Student: The target is a YCII-related domain-containing protein from the Bacteroidota/Chlorobiota group, possibly just one domain of it. The binder is a nanobody, numbered sequentially along its chain.

Target sequence: MKHFVVEIIYKASIEKISELRPVHREFLKKGYEKGLLLVSGPQTPQIGGIVIARAESMEEIAEYFSGDPYSTANAAHYQFIEFTPVSRQEFMNGWINDK

Starting nanobody: QVQLQESGGGLVQAGGSLRLSCAASGSFLSILFNGWYRQAPGKQRELLASIPNMFKARYADSVKDRFTISRDNAKNTVYLQINSLKPEDTAVYYCNSLISPENGRPFLYWGQGTQVTVSS

In silico complex, binder last:
Amino acid sequence: MKHFVVEIIYKASIEKISELRPVHREFLKKGYEKGLLLVSGPQTPQIGGIVIARAESMEEIAEYFSGDPYSTANAAHYQFIEFTPVSRQEFMNGWINDK
Amino acid sequence: QVQLQESGGGLVQAGGSLRLSCAASGSFLSILFNGWYRQAPGKQRELLASIPNMFKARYADSVKDRFTISRDNAKNTVYLQINSLKPEDTAVYYCNSLISPENGRPFLYWGQGTQVTVSS
């Protein structure tokens, strides 16, 4: 199991992003239900979003985000950062899968 | 600086075939993933097929017996062979790729689309 930060960077106007946000949030619900996503939210300042995710590969999480309404409407682009969680709160052990 | 360009669309009679191409150009280190999608007017974009760099291709159930994705790493090109075409296959076909640049983080890129029109 690998761990990622997904940075969503808006390419469209804030009006277009606001229009798409409800369907984007419905899309994220599916990712939470599948156990791919831990936490997500808009950046401050609101130039995009951050998602903390896990998957078997970067290809898997990128395929998932290919279906995001922000992606299919060409309203945002996506950067993928893999990291190794070596320090964590104890309640995160089930998410991290230490071994 | 990275661009994806689809080609190979057009008008075809029902029962016919087309081979779509998606060529990646520009400066980058590697292609990690390729996907083919389509979007009909008034409908959501749907995944048809995907191929990770080192793994087996995957297909949507609706097309798995008619469509074949393949990849030519030397040409940085992914193909979608679409056979036994039906009028309901009429759509704009898009490719995407997860591409790792020489400097920076992998990004998800989309092509501009190629129209496929299937006449009855």

Where is the site?

Tutor: On the target, it spans helical residues, including M58, E59, A62, E63 and S66, and a strand around H77 to I81. The nanobody's CDR1 and CDR2 face the acidic pair, CDR3 runs along the strand, and framework residues reach S66, S71 and T72. All structures here are computed, so every effect on binding is a prediction, not a measurement.

Student: We compare each mutant with the template, the best design so far. What does F107Q do in CDR3?

Tutor: The predicted effect is positive, and it becomes the template. F107 lies against the target's H77, Y78 and Q79, whereas glutamine keeps only Q79, which binder R105 stops touching. Lost contacts don't explain a gain, but a polar side chain may suit this partly polar stretch.

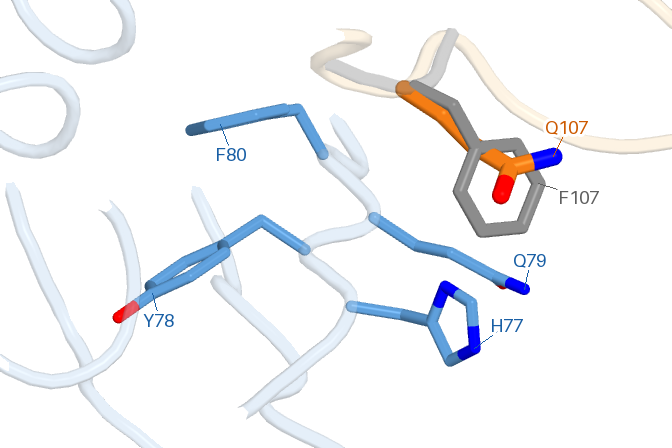
F107Q beside target H77, Y78, Q79 and F80, with the old side chain gray, the new one orange and the target's residues blue. In every panel, a dashed line is a polar contact in that particular model; some don't hold up in repeat predictions, and the text doesn't count them.

Student: And S50P, in CDR2?

Tutor: It is predicted to destabilize the complex strongly. Either residue only grazes target E63, but binder R58 loses its salt bridge to E63, and binder F33 leaves E59 and E63. Although binder L32 gains contact with E59, proline's rigid backbone probably disturbs its neighbors.

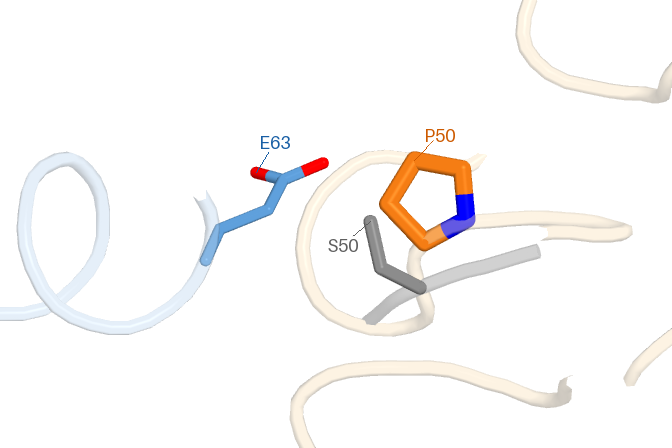
S50P near target E63.

Student: What about F33R in CDR1?

Tutor: This substitution is predicted to stabilize the complex, so we keep it. Phenylalanine rests against target E59, A62 and E63. Arginine gives up A62 but still touches both glutamates and forms a salt bridge with E63, while binder L98 reaches E59. A positive charge plausibly suits this acidic patch.

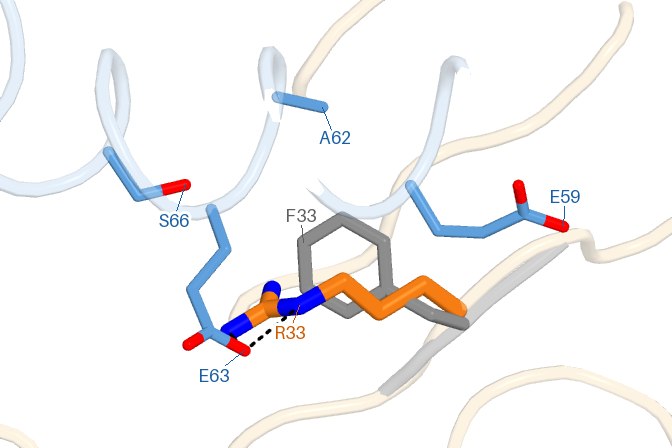
F33R with target E59, A62, E63 and S66.

Student: How does S50K fare?

Tutor: Its predicted effect is negative. Lysine replaces serine's hydrogen bond to target E63 with a salt bridge, but binder R58 loses its own bridge there and binder P52 leaves E59. With R33 already at E63, another long cation may crowd the site. Serine stays.

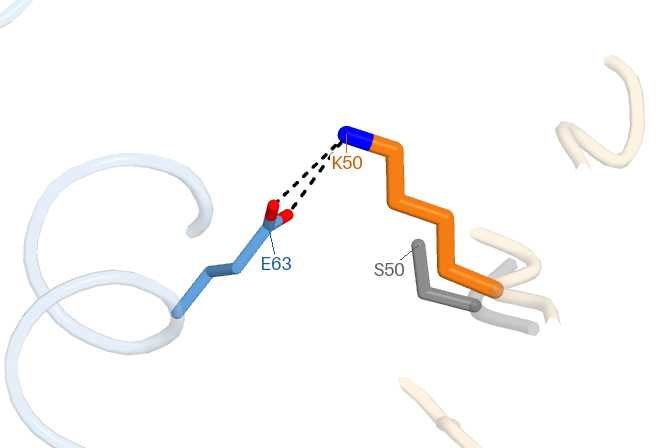
S50K beside target E63.

Student: What happens with N96E in CDR3?

Tutor: The predicted effect is strongly negative. Asparagine hydrogen-bonds to target S66, but the mutant has no reliable pose, so its contacts are unknown. Glutamate may be too long, or unwelcome near an acidic helix.

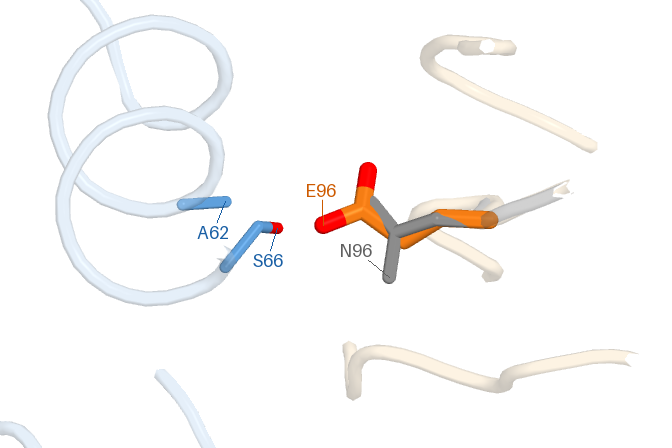
N96E, overlaid on the earlier design's pose, with target A62 and S66.

Student: And L98H, further along that loop?

Tutor: Strong destabilization is predicted. Leucine nestles among target M58, E59, A62 and F80, a mostly nonpolar patch. The histidine mutant cannot be placed with confidence; I infer that a polar ring fits there poorly.

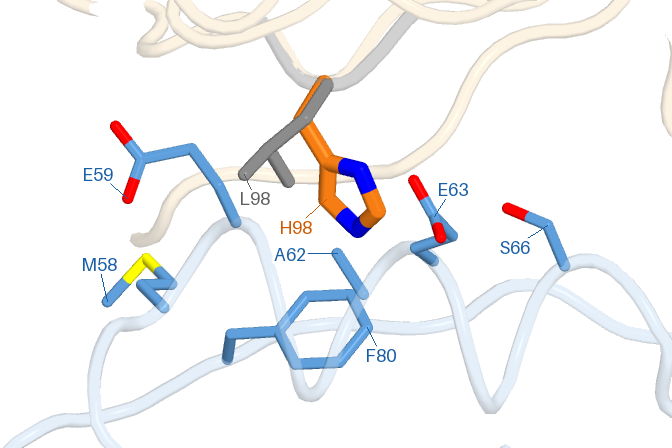
L98H, overlaid on the earlier design's pose, with target M58, E59, A62, E63, S66 and F80.

Student: What does L108F do in CDR3?

Tutor: It is predicted to destabilize the complex greatly. Leucine contacts target A62, F65, Y78 and F80, and phenylalanine adds S66. However, binder N96 loses its hydrogen bond to S66, which binder R33 and Y37 take up. R33 also leaves target E59, and binder L47 leaves E63. The larger ring seems to shift the surrounding interface.

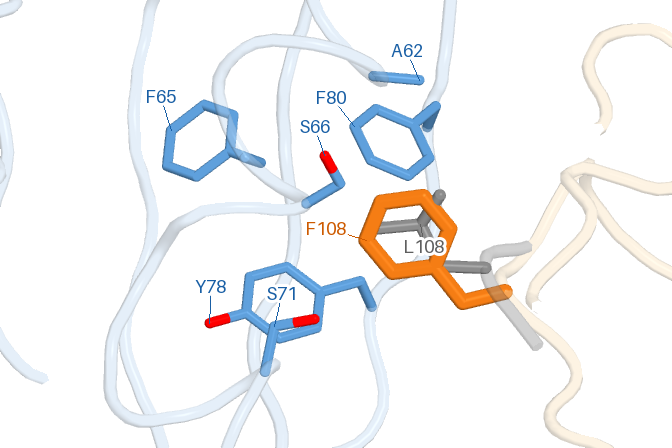
L108F among target A62, F65, S66, S71, Y78 and F80.

Student: How about P106G, also in CDR3?

Tutor: The predicted effect is positive, giving a new template. Glycine loses proline's contact with target M58 but keeps the backbone hydrogen bond to F80. Binder G104 now pairs with the backbone of target E82, binder Q107 hydrogen-bonds to Q79, and binder L32 touches E59. Flexibility may let the loop follow the strand further, outweighing the lost contacts of binder P52 with E59 and L108 with A62.

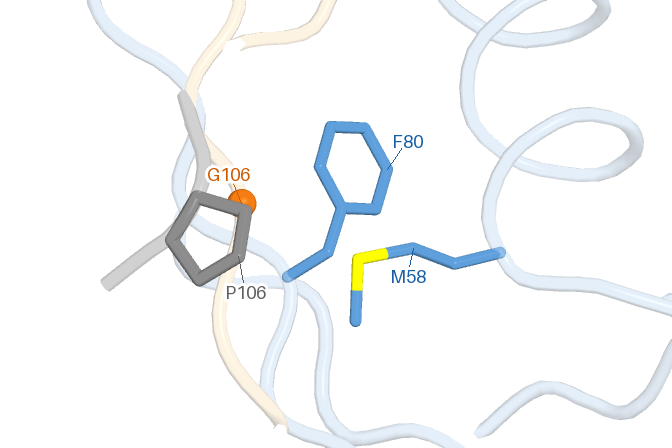
P106G beside target M58 and F80.

Student: What comes of R58K in CDR2?

Tutor: The predicted effect is neutral, so arginine stays. Its salt bridge to target E63 disappears, and lysine finds no lasting partner. That bridge looks dispensable here, perhaps because binder R33 also pairs with E63. Its loss alone may therefore not explain the position 50 mutants.

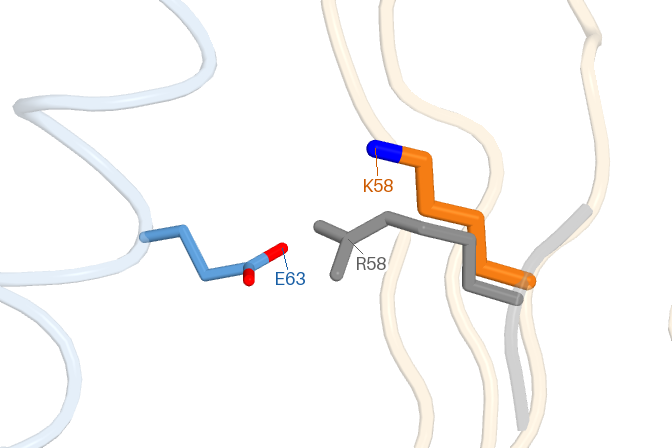
R58K near target E63.

Student: And R105V in CDR3?

Tutor: Predicted stability is essentially unchanged, as is the template. Arginine leans on target I81, while valine touches Q79 instead. The charge seems unnecessary here.

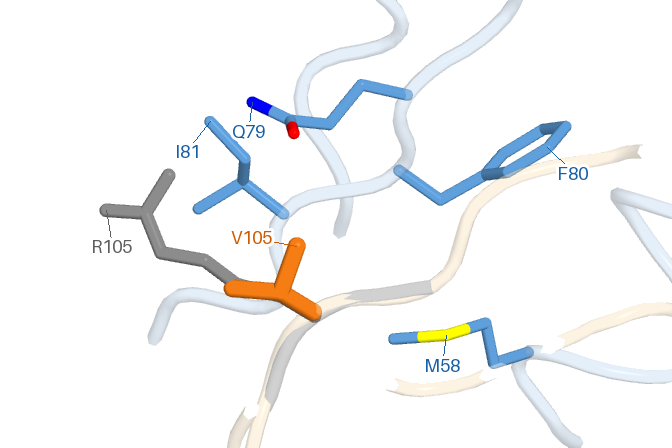
R105V with target M58, Q79, F80 and I81.

Student: What about its neighbor, with G104E?

Tutor: That is predicted to destabilize the complex. Glycine's backbone bond to target E82 goes, and glutamate merely brushes M58. Binder R105 gains contact with Q79, but the hydrogen bonds from binder Q107 to Q79 and L108 to Y78 vanish, as does L32's contact with E59. The pairing may need glycine's flexibility, and E82 may repel another acid.

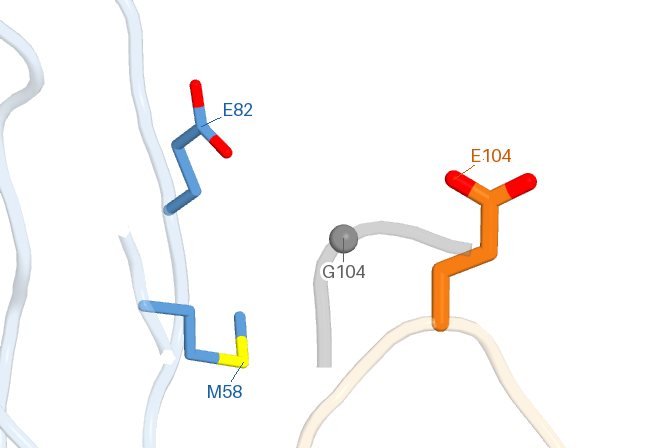
G104E near target M58 and E82.

Student: How does R33Y+N96D+G104R+G106A fare?

Tutor: The predicted effect is severely negative. In the template, these positions supply a salt bridge to target E63, a hydrogen bond to S66, and backbone bonds to E82 and F80. The mutant yields no dependable pose, and no single substitution can be blamed.

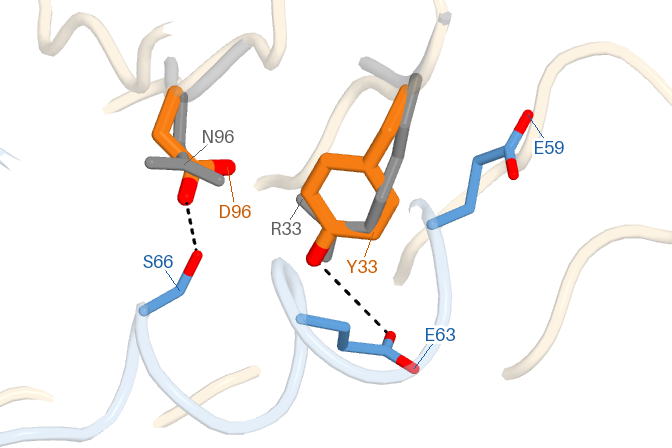
The R33Y+N96D part of the mutant, with target E59, E63 and S66.

Student: And L98F+G104S+Q107E+L108I?

Tutor: Together they are predicted to destabilize the complex sharply. Binder F98 keeps leucine's partners, and E107 hydrogen-bonds to target H77 as well as Q79. But S104 loses the backbone bond to E82, and I108, though it adds contact with A62, loses the one to Y78. Weaker strand pairing could outweigh the gains, although the substitutions cannot be separated.

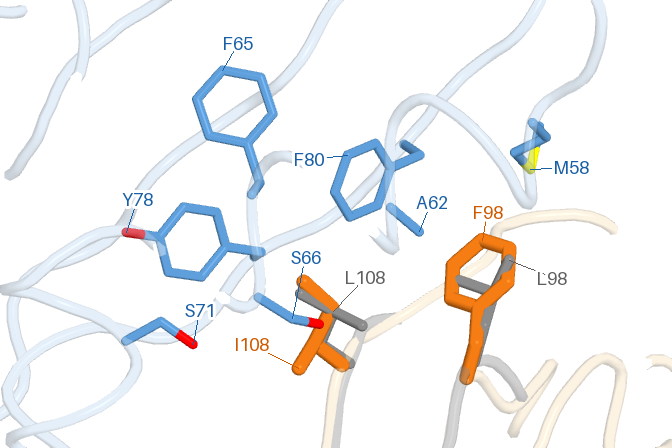
The L98F+L108I part of the mutant, with target M58, A62, F65, S66, S71, Y78 and F80.

Student: What does L108P do alone?

Tutor: The predicted effect is negative. Proline still touches target Y78 and F80 but loses F65 and the backbone bond to Y78, consistent with its having no amide hydrogen to donate. Binder Y37 also replaces N96 in bonding to S66. Taken with L108F, this suggests that both size and backbone geometry matter here.

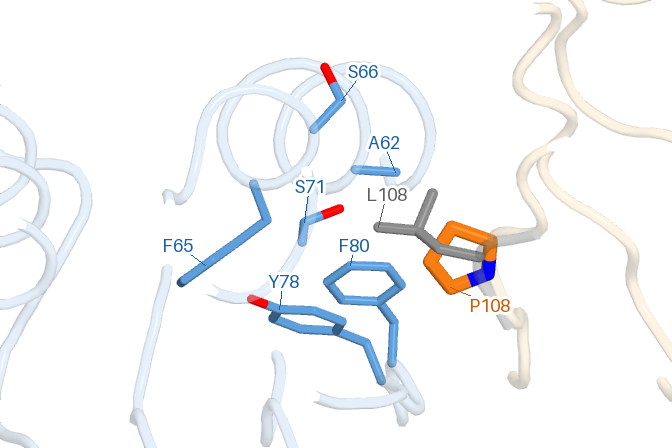
L108P among target A62, F65, S66, S71, Y78 and F80.

Student: What happens with L32I+G104S+R105D+L108Y?

Tutor: A large destabilization is predicted. The original residues meet target E59, E82, I81 and the aromatic cluster of F65, Y78 and F80, respectively. No trustworthy pose emerges for the mutant. Changing G104 and enlarging L108 echo earlier setbacks, but neither is isolated here.

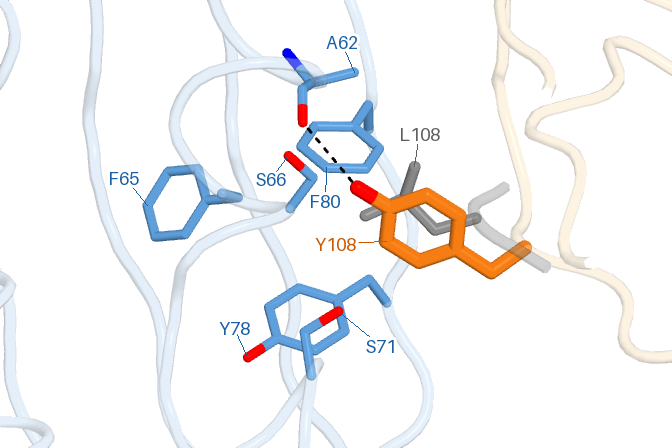
The L108Y part of the mutant, with target A62, F65, S66, S71, Y78 and F80.

Student: And E102S in CDR3?

Tutor: No appreciable effect is predicted, and the template stands. Neither residue makes a persistent contact with the target, which probably explains the indifference.

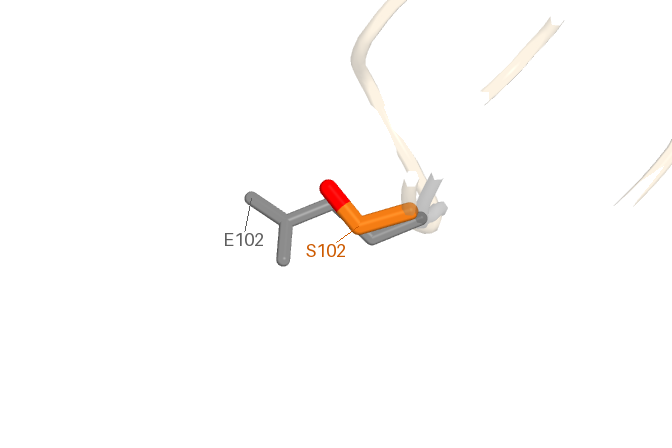
E102S, with no target residue close enough to be drawn.

Student: How about P52I+N53A+M54S+Q107D?

Tutor: This combination is predicted to stabilize the complex and becomes the template. In CDR2, I52 rests against target E59, which proline only skims. A53 drops asparagine's marginal contact with E59, and position 54 stays out of contact. In CDR3, D107 retains glutamine's hydrogen bond to Q79 and adds one to H77.

Binder L108 gains a backbone bond to H77 and contact with S66 while leaving F65 and F80. Binder Y109 now touches H77, and W110 loses a bond to the backbone of S71. Closer engagement of H77 and E59 may help, but no substitution can take sole credit.

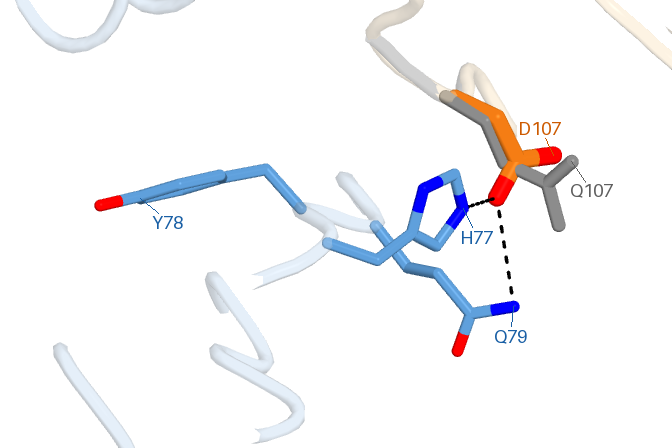
The Q107D part of the mutant, beside target H77, Y78 and Q79.

Student: Which design is best overall?

Tutor: That last template, which carries F33R+P52I+N53A+M54S+P106G+F107D relative to the start. Its interface is confidently modeled, and its predicted effect compared with the starting nanobody is strongly positive.

Final nanobody: QVQLQESGGGLVQAGGSLRLSCAASGSFLSILRNGWYRQAPGKQRELLASIIASFKARYADSVKDRFTISRDNAKNTVYLQINSLKPEDTAVYYCNSLISPENGRGDLYWGQGTQVTVSS

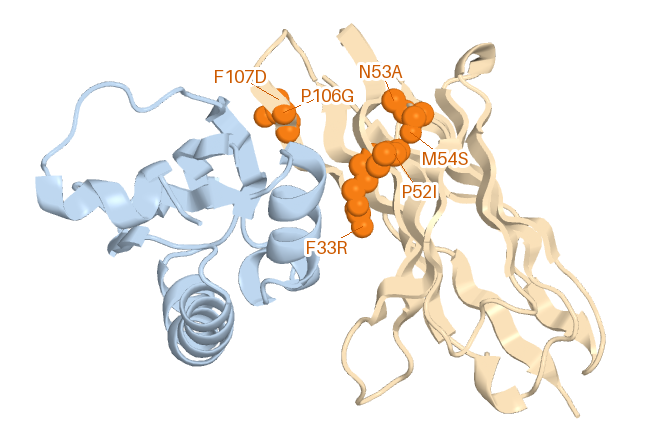
The final complex, with the target pale blue, the binder pale orange and side chains that differ from the start as orange spheres.

Student: So what does this target want from a binder?

Tutor: The predictions favor a CDR3 that pairs backbone to backbone with target Y78, F80 and E82, helped by glycines at binder positions 104 and 106. They favor leucine at 98, against target M58, A62 and F80, and at 108, against Y78. Position 107 does well with a polar side chain facing H77 and Q79: glutamine on its own, or aspartate as part of a combination.

On the helix, they favor binder R33 at the acidic E59 and E63, a small serine at 50, and N96 bonding to S66. Framework Y37, R45, L47 and W110 complete the modeled interface, though none is varied. Binder positions 58, 102 and 105 tolerate the substitutions tried.

The predictions argue against proline or lysine at 50, glutamate at 96 or 104, histidine at 98, and phenylalanine or proline at 108. An added contact or salt bridge seems to be worth little when it disrupts its neighbors.